User: A histidine sits in a loop at this site on an HPr family phosphocarrier protein from Desulfosarcina, and an antibody Fv is designed against it.
The target is: MSTRTITLQIVNALGLHARPAAQLAQLAGRAKGGVWIARGAEKINAGSLLDILTLGCMQGETITLSADDTADLDILEQMAGLVRSGFGEP
The starting Fv is: VH: EVKLVESGGGLVKPGGSLKLSCAASGFMDDNDLLSWVRQTPEKRLEWVVSILLGFLESYLDSVKGRFTVSRDNARNILYLQMTSLRSEDTAMYFCARRNVYLPRGTPLDDVWGAGTSVTVSS VL: DVLMTQTPLSLPVSLGDQASISCRSSQTLGESDSNNLLDWFLQKPGQSPKLLIYKASNRASGVPDRFSGSGSGTDFTLKISRVEAEDLGVYYCFQLSQNPYTFGGGTKLEIK

Modelled complex:
Amino acid sequence: MSTRTITLQIVNALGLHARPAAQLAQLAGRAKGGVWIARGAEKINAGSLLDILTLGCMQGETITLSADDTADLDILEQMAGLVRSGFGEP
Amino acid sequence: EVKLVESGGGLVKPGGSLKLSCAASGFMDDNDLLSWVRQTPEKRLEWVVSILLGFLESYLDSVKGRFTVSRDNARNILYLQMTSLRSEDTAMYFCARRNVYLPRGTPLDDVWGAGTSVTVSS
Amino acid sequence: DVLMTQTPLSLPVSLGDQASISCRSSQTLGESDSNNLLDWFLQKPGQSPKLLIYKASNRASGVPDRFSGSGSGTDFTLKISRVEAEDLGVYYCFQLSQNPYTFGGGTKLEIK
């Protein structure tokens, strides 16, 4: 079992629009190595705001967060926390 | 659909100032990447500045400190304040909008204005 | 800065021909399993640029399927399967992977 991946469902009504995308990109930008968001076969660099936005994740969709470097597991958990909380949005 | 109309271009001397406006006919929201792009007399395209979320600004290095982007959400206007103009700033200035968050399966499109001409010459 | 180099500078064609335009970046824009933020634009005389392809291979809204984009990393290609008169103009590639975002120098598609 890998501790480097977390699978989550998008719960907020507006999905990964500009504000949530910016929050995720800010966290991922603090990482030492690569941090990724995957939706199905599509995998993008979570540090790229434009990549997150163009992924187009909507409420109810499943994403997988991953980190290449174990030093970044705390960042991955913080990102997961944002997703689970719906970014503070209804 | 959204239309963009630029204005405020003209002839100025080096060191002068101009303020460009880009009026949008439709709603501009937080998912719009708004940009100023210029085309030089040599037909080179340069991305000058973009703004996302109304505050995340990114500038071409050569214009930092001289150009300032801003938007008036109530009027749907994007501005470019230009100061300390140089001859290399001579170009056609386009306003561009891209909605960067679309539902899956929706092809992306962008909207460009027709441009406003800026000439910096002594 | 990421330098975008287009070839050829001018591409004379007959209507109905296939056309191919190359764009190379001085730095990688991504790997084959990730998004490559590389666009293609067409600028017709007297007009502003119009988006044709985004993310290397996705057609923008209203773009005919005779346009296709491909490539990843540093090498990208735009193909037109059957050139029509409305396809004539200057094609630009554009990267938005790294600041500053940069355009290629353009490729003029014109009649022989």
């Amino acid at each position: 079992m890998s501790t480097r991946t977390i699978t989550l469902q998008i719960v907020n009504a507006l999905g990964l629009h500009a504000r949530p995308a910016a929050q995720l990109a800010q966290l991922a930008g603090r990482a030492k190595g690569g941090v990724w968001i995957a939706r199905g076969a599509e995998k993008i660099n979570a540090g790229s705001l434009l990549d997150i936005l163009t992924l187009g994740c909507m409420q109810g969709e499943t994403i997988t967060l991953s980190a290449d470097d174990t030093a970044d597991l705390d960042i991955l958990e913080q990102m997961a926390g944002l997703v689970r909380s719906g970014f503070g949005e209804p | 659909e959204v239309k963009l109309v630029e204005s405020g271009g003209g002839l100025v001397k080096p060191g002068g100032s101009l303020k460009l406006s880009c009026a949008a006919s439709g709603f501009m929201d937080d998912n719009d990447l708004l940009s100023w792009v210029r085309q030089t007399p040599e037909k080179r395209l340069e991305w000058v500045v973009s703004i996302l979320l109304g505050f995340l600004e990114s500038y071409l290095d050569s214009v930092k400190g001289r150009f300032t982007v801003s938007r008036d959400n109530a009027r749907n206007i994007l501005y470019l304040q230009m100061t300390s103009l140089r001859s290399e700033d001579t170009a056609m200035y386009f306003c561009a909008r891209r909605n960067v968050y679309l539902p899956r399966g929706t092809p992306l499109d962008d909207v460009w204005g027709a441009g406003t001409s800026v000439t910096v010459s002594s | 800065d990421v330098l975008m180099t287009q070839t050829p500078l001018s591409l004379p064609v007959s209507l109905g021909d296939q056309a191919s335009i190359s764009c190379r970046s001085s730095q990688t824009l991504g790997e084959s399993d990730s998004n490559n933020l590389l666009d293609w634009f067409l600028q017709k005389p007297g007009q502003s640029p119009k988006l044709l392809i985004y993310k290397a291979s996705n057609r923008a809204s209203g773009v005919p399927d005779r346009f296709s984009g491909s490539g990843s990393g540093t090498d990208f290609t735009l193909k037109i399967s059957r050139v029509e008169a409305e396809d004539l103009g200057v094609y630009y590639c554009f990267q938005l992977s790294q600041n500053p975002y940069t355009f290629g120098g353009g490729t003029k598609l014109e009649i022989k």
How are its mutants judged?

Reply: Each is compared with the template, the best design so far. All structures and effects come from computation, with nothing measured experimentally. Numbering is sequential along each chain, and residues without a heavy-chain or light-chain label are the target's.

User: What about heavy-chain leucine 56 to phenylalanine with light-chain asparagine 99 to threonine? The leucine grazes target Leu49; the asparagine has no lasting contact.

Reply: The pair is predicted to boost binding and becomes the template. Neither new residue gains contacts, but heavy-chain Phe55 now lies against Ala18, Arg19 and Ala22, while heavy-chain Leu53 leaves Ala18. The benefit may be indirect.

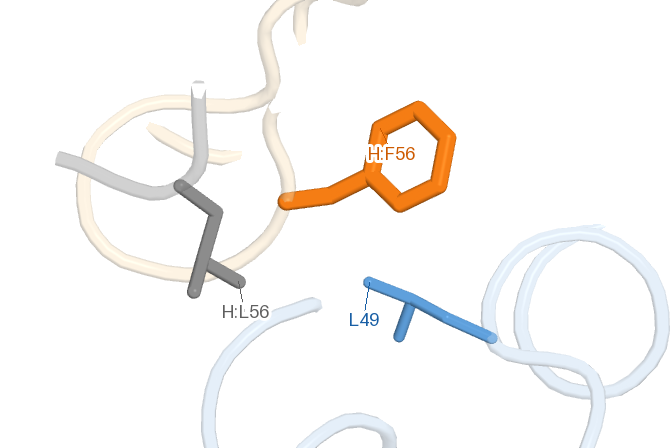
Heavy-chain leucine 56 to phenylalanine near Leu49, with the old side chain gray, the new orange and the target blue. Each close-up shows one of several predicted models, with close polar atoms joined by dashes; a bond that most other predictions lack is treated as absent in the text.

User: And heavy-chain leucine 52 to tryptophan? The leucine rests against Leu49.

Reply: Predicted affinity decreases sharply. Tryptophan still meets Leu49, but heavy-chain Phe55 loses its patch, probably displaced by the added bulk.

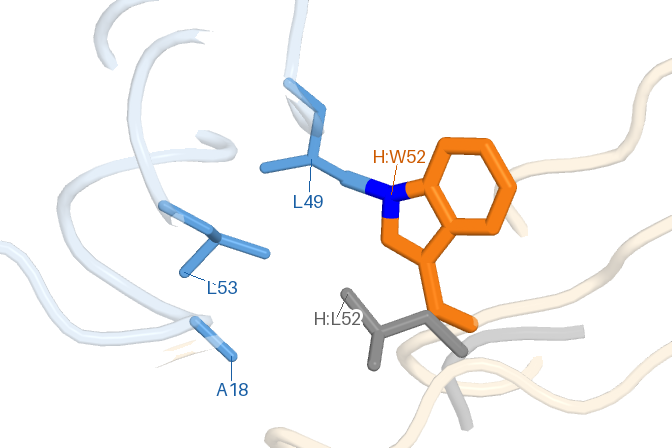
Heavy-chain leucine 52 to tryptophan, with Ala18, Leu49 and Leu53.

User: Heavy-chain Tyr101 touches Leu16, His17, Leu53 and Gly56, and hydrogen-bonds to the Leu14 and Cys57 backbones. What does tyrosine 101 to leucine do?

Reply: It is predicted to bind far worse. Of those partners, leucine keeps only His17, so it seems too short to fill this pocket.

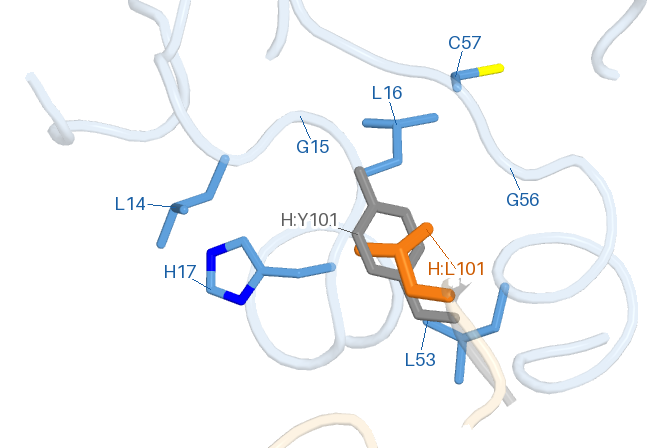
Heavy-chain tyrosine 101 to leucine, with Leu16, His17, Leu53 and Gly56.

User: What about heavy-chain tyrosine 101 to serine, in that pocket, plus light-chain leucine 37 to tyrosine, where leucine contacts Thr54?

Reply: This is a much poorer predicted binder, with no reliable placement on the target. Losing the pocket's ring is a plausible cause, though both mutations may contribute.

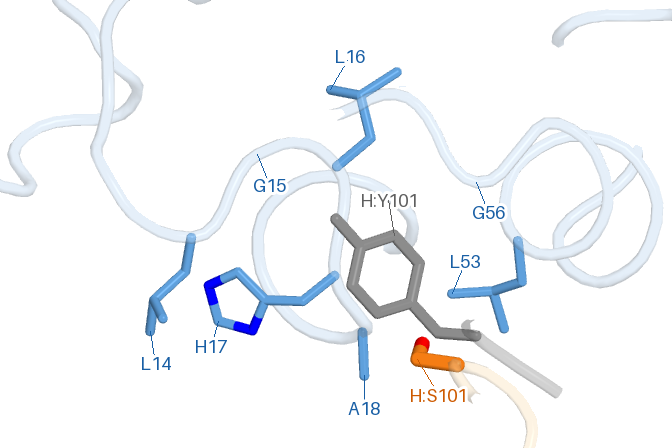
Heavy-chain tyrosine 101 to serine, with Leu16, His17 and Leu53.

User: Suppose heavy-chain aspartate 30 to asparagine and tyrosine 101 to leucine join light-chain asparagine 35 to leucine and leucine 37 to asparagine? The originals respectively brush Ala18, fill the pocket, touch Ile44 and touch Thr54.

Reply: They are predicted to destabilize the complex greatly, and the binding geometry is uncertain. The tyrosine replacement is costly alone, so this says little about the others.

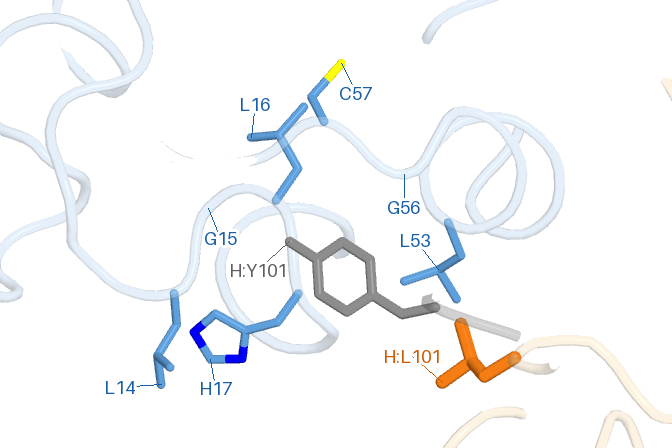
Heavy-chain tyrosine 101 to leucine, with Leu14, His17 and Cys57.

User: And light-chain serine 32 to glutamine with leucine 37 to asparagine? Serine skims Lys43, and leucine meets Thr54.

Reply: Predicted affinity decreases. Glutamine finds no stable partner, asparagine hydrogen-bonds to Asp51, and light-chain Asn35 leaves Ile44. The polar bond may not repay the lost packing.

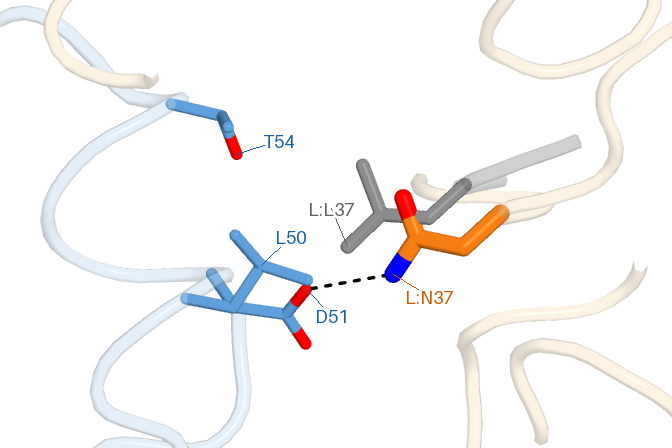
Light-chain leucine 37 to asparagine, with Leu50, Asp51 and Thr54.

User: How about heavy-chain leucine 52 to arginine and phenylalanine 55 to leucine? The first borders Leu49; the second covers Ala18, Arg19 and Ala22.

Reply: These are predicted to diminish binding severely, and no dependable arrangement emerges. A charge beside greasy Leu49, the missing ring, or both could be responsible.

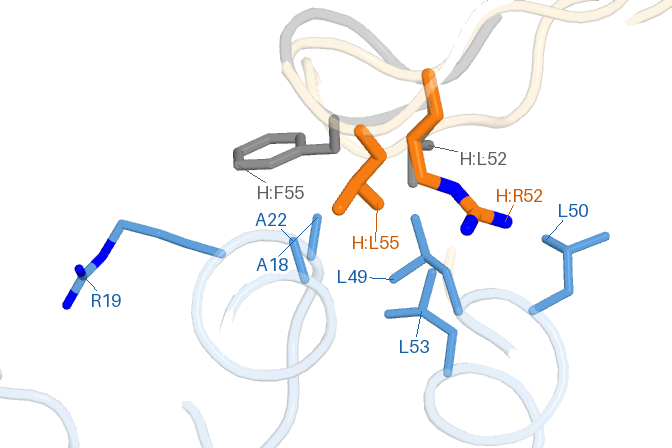
Heavy-chain leucine 52 to arginine and phenylalanine 55 to leucine, overlaid on the earlier pose near Ala18, Arg19, Ala22 and Leu49.

User: What of heavy-chain asparagine 31 to aspartate with light-chain glutamate 31 to proline? Asparagine hydrogen-bonds to the Ala18 backbone; glutamate leans on Trp36.

Reply: Predicted affinity is about unchanged, so the template stays. Aspartate touches Ala18 without that bond, while proline reaches Trp36, Lys43 and Ile44. Gains and losses may cancel.

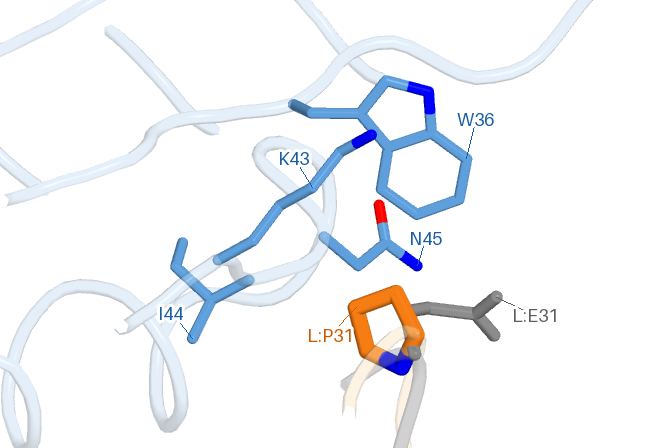
Light-chain glutamate 31 to proline, with Trp36, Lys43 and Ile44.

User: And heavy-chain tyrosine 101 to phenylalanine, removing the hydroxyl from the residue bonded to Leu14 and Cys57?

Reply: It is predicted to stabilize the complex and is carried forward. Those bonds disappear, but the ring keeps Leu16, His17, Leu53 and Gly56 and adds Met58. Heavy-chain Leu102 also gains a backbone hydrogen bond with Leu53. Apparently the pocket rewards the ring more than the hydroxyl.

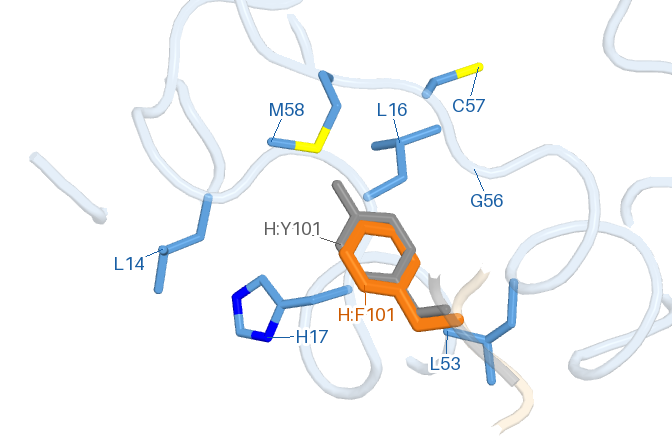
Heavy-chain tyrosine 101 to phenylalanine, with Leu16, His17, Leu53 and Met58.

User: What about heavy-chain phenylalanine 101 to glycine, given those ring contacts?

Reply: The mutant is predicted to bind much worse. Glycine only grazes His17 and Leu53, presumably leaving a cavity, and heavy-chain Phe55 loses its patch too.

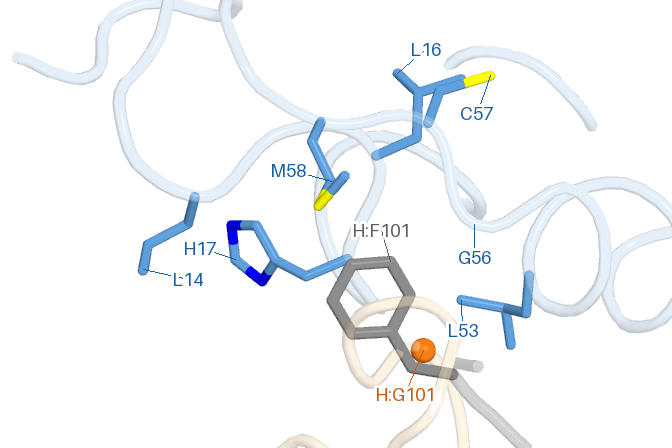
Heavy-chain phenylalanine 101 to glycine, with His17, Leu53 and Met58.

User: Consider heavy-chain leucine 52 to isoleucine, phenylalanine 55 to tyrosine and threonine 106 to valine, plus light-chain asparagine 35 to phenylalanine. Leucine contacts Leu49, phenylalanine the Ala18 patch, and threonine nothing consistently; asparagine touches Ile44 and hydrogen-bonds to Asp51 and Thr54.

Reply: This is a better predicted binder and the new template. The heavy-chain contacts at those positions stay the same, while light-chain Phe35 spreads across Glu42, Ile44, Asp51, Thr54 and Leu55. Light-chain Lys55 also forms a salt bridge with Glu42. The broader packing may explain the gain, but no mutation is isolated.

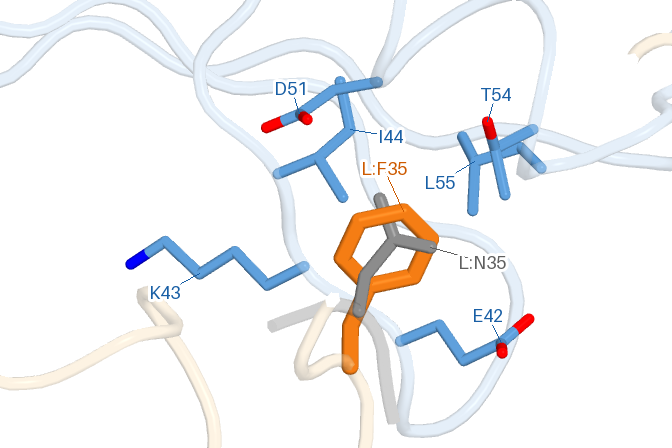
Light-chain asparagine 35 to phenylalanine, with Glu42, Ile44, Asp51, Thr54 and Leu55.

User: And heavy-chain tyrosine 55 to phenylalanine with light-chain glutamate 31 to proline? Tyrosine covers Ala18, Arg19 and Ala22; glutamate touches Trp36.

Reply: The mutant is predicted to bind about equally, and the template stands. Phenylalanine covers the same patch, suggesting the hydroxyl is dispensable. Proline again adds Lys43 and Ile44 without evident benefit.

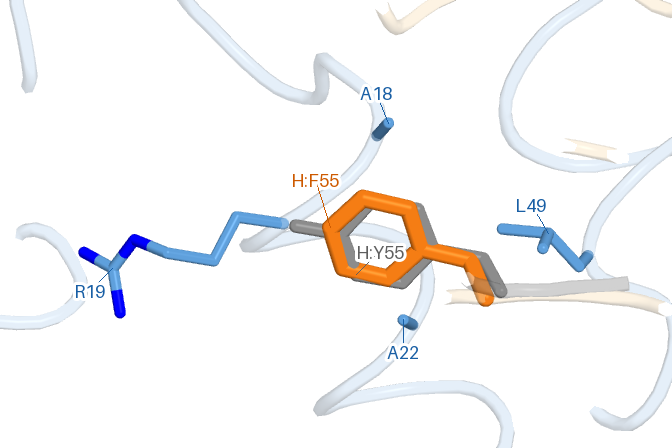
Heavy-chain tyrosine 55 to phenylalanine, with Ala18, Arg19 and Ala22.

User: What about heavy-chain asparagine 31 to aspartate and arginine 104 to tyrosine? Asparagine bonds to Ala18; arginine pairs with Glu61 but sits against like-charged Arg39.

Reply: Predicted affinity holds roughly steady, leaving the template in place. Aspartate touches Ala18, and tyrosine just brushes Gly56. Relief from repulsion may offset the lost salt bridge.

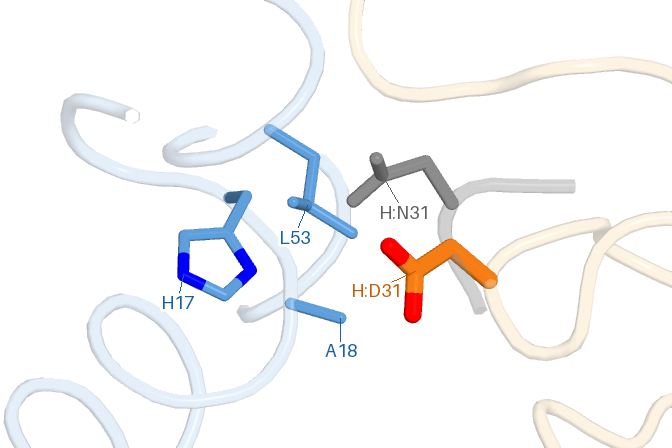
Heavy-chain asparagine 31 to aspartate, with His17, Ala18 and Leu53.

User: How does heavy-chain phenylalanine 101 to glycine fare in this template, where the ring also touches Cys57?

Reply: It is predicted to diminish binding. Only a faint contact with Leu53 survives, again pointing to an empty pocket.

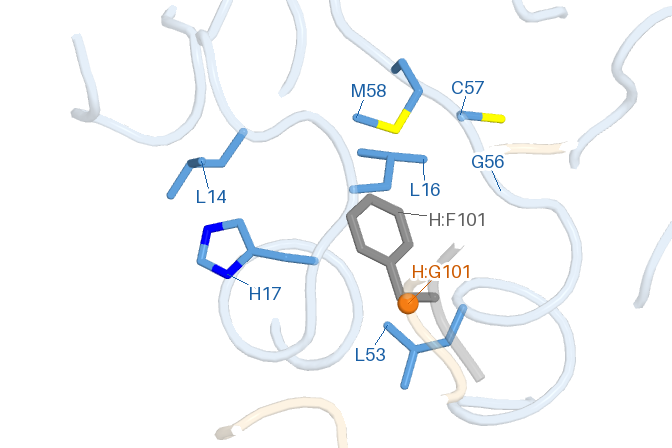
Heavy-chain phenylalanine 101 to glycine, with His17, Leu53 and Cys57.

User: And heavy-chain asparagine 31 to aspartate with proline 103 to tryptophan? They start out bonded to Ala18 and resting on Met58, respectively.

Reply: Predicted binding is essentially the same, so neither is kept. Aspartate still touches Ala18, and tryptophan only Met58, so its extra bulk seems to go unused.

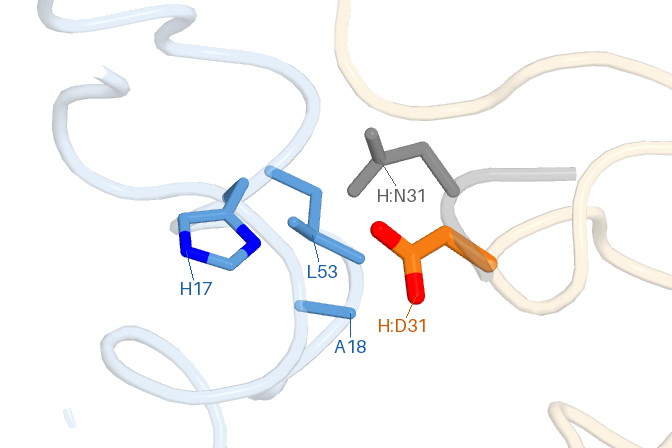
Heavy-chain asparagine 31 to aspartate, beside His17 and Ala18.

User: What about heavy-chain asparagine 31 to methionine, leucine 102 to threonine and arginine 104 to tyrosine, with light-chain phenylalanine 35 to arginine? The originals respectively bond to Ala18, skim Gly56 and Met58, contact Arg39 and Glu61, and cover the Ile44 surface.

Reply: Together they are predicted to destabilize the complex markedly. Methionine meets His17 and Ala18, threonine grazes Leu53 and Gly56, and tyrosine loses steady contact. Arginine forms salt bridges with Glu42 and Asp51 but misses Leu55, and heavy-chain Tyr55 leaves its patch. Charge pairs may not replace aromatic packing, though the cause cannot be singled out.

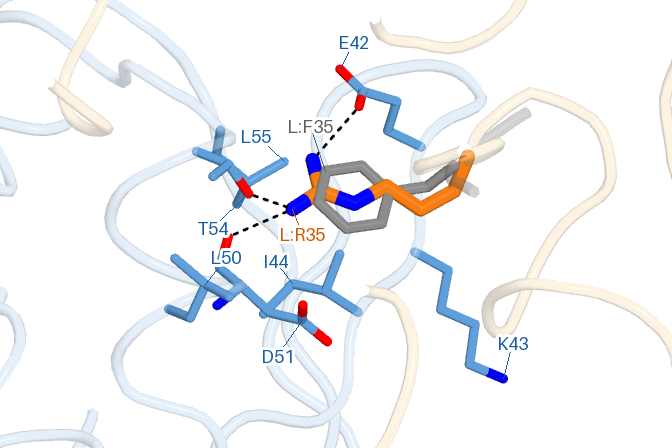
Light-chain phenylalanine 35 to arginine, with Glu42, Ile44, Asp51 and Leu55.

User: Which design is best overall?

Reply: The one carrying heavy-chain Ile52, Tyr55, Phe56, Phe101 and Val106 with light-chain Phe35 and Thr99. It is predicted to bind far better than the start, with a confidently modelled interface.
Its sequence is: VH: EVKLVESGGGLVKPGGSLKLSCAASGFMDDNDLLSWVRQTPEKRLEWVVSIILGYFESYLDSVKGRFTVSRDNARNILYLQMTSLRSEDTAMYFCARRNVFLPRGVPLDDVWGAGTSVTVSS VL: DVLMTQTPLSLPVSLGDQASISCRSSQTLGESDSFNLLDWFLQKPGQSPKLLIYKASNRASGVPDRFSGSGSGTDFTLKISRVEAEDLGVYYCFQLSQTPYTFGGGTKLEIK

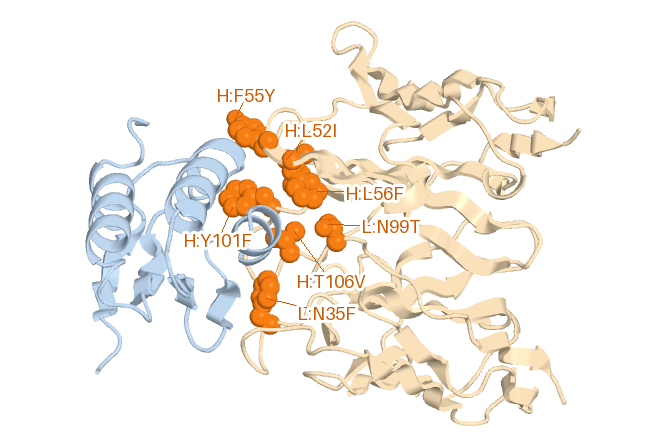
The final complex, with the target pale blue, the Fv pale orange and the mutated side chains as orange spheres.

User: So what does this target want?

Reply: Above all, the predictions favor an aromatic ring at heavy-chain 101 beside His17, with phenylalanine preferred to tyrosine. With less certainty, they favor either ring at heavy-chain 55 over Ala18, Arg19 and Ala22, leucine or isoleucine at heavy-chain 52 against Leu49, and light-chain Phe35 and Leu37 around Thr54. Heavy-chain 31, 103 and 104 and light-chain 31 appear more tolerant. They argue against shrinking heavy-chain 101, crowding heavy-chain 52, or trading nonpolar packing for polar or charged contacts.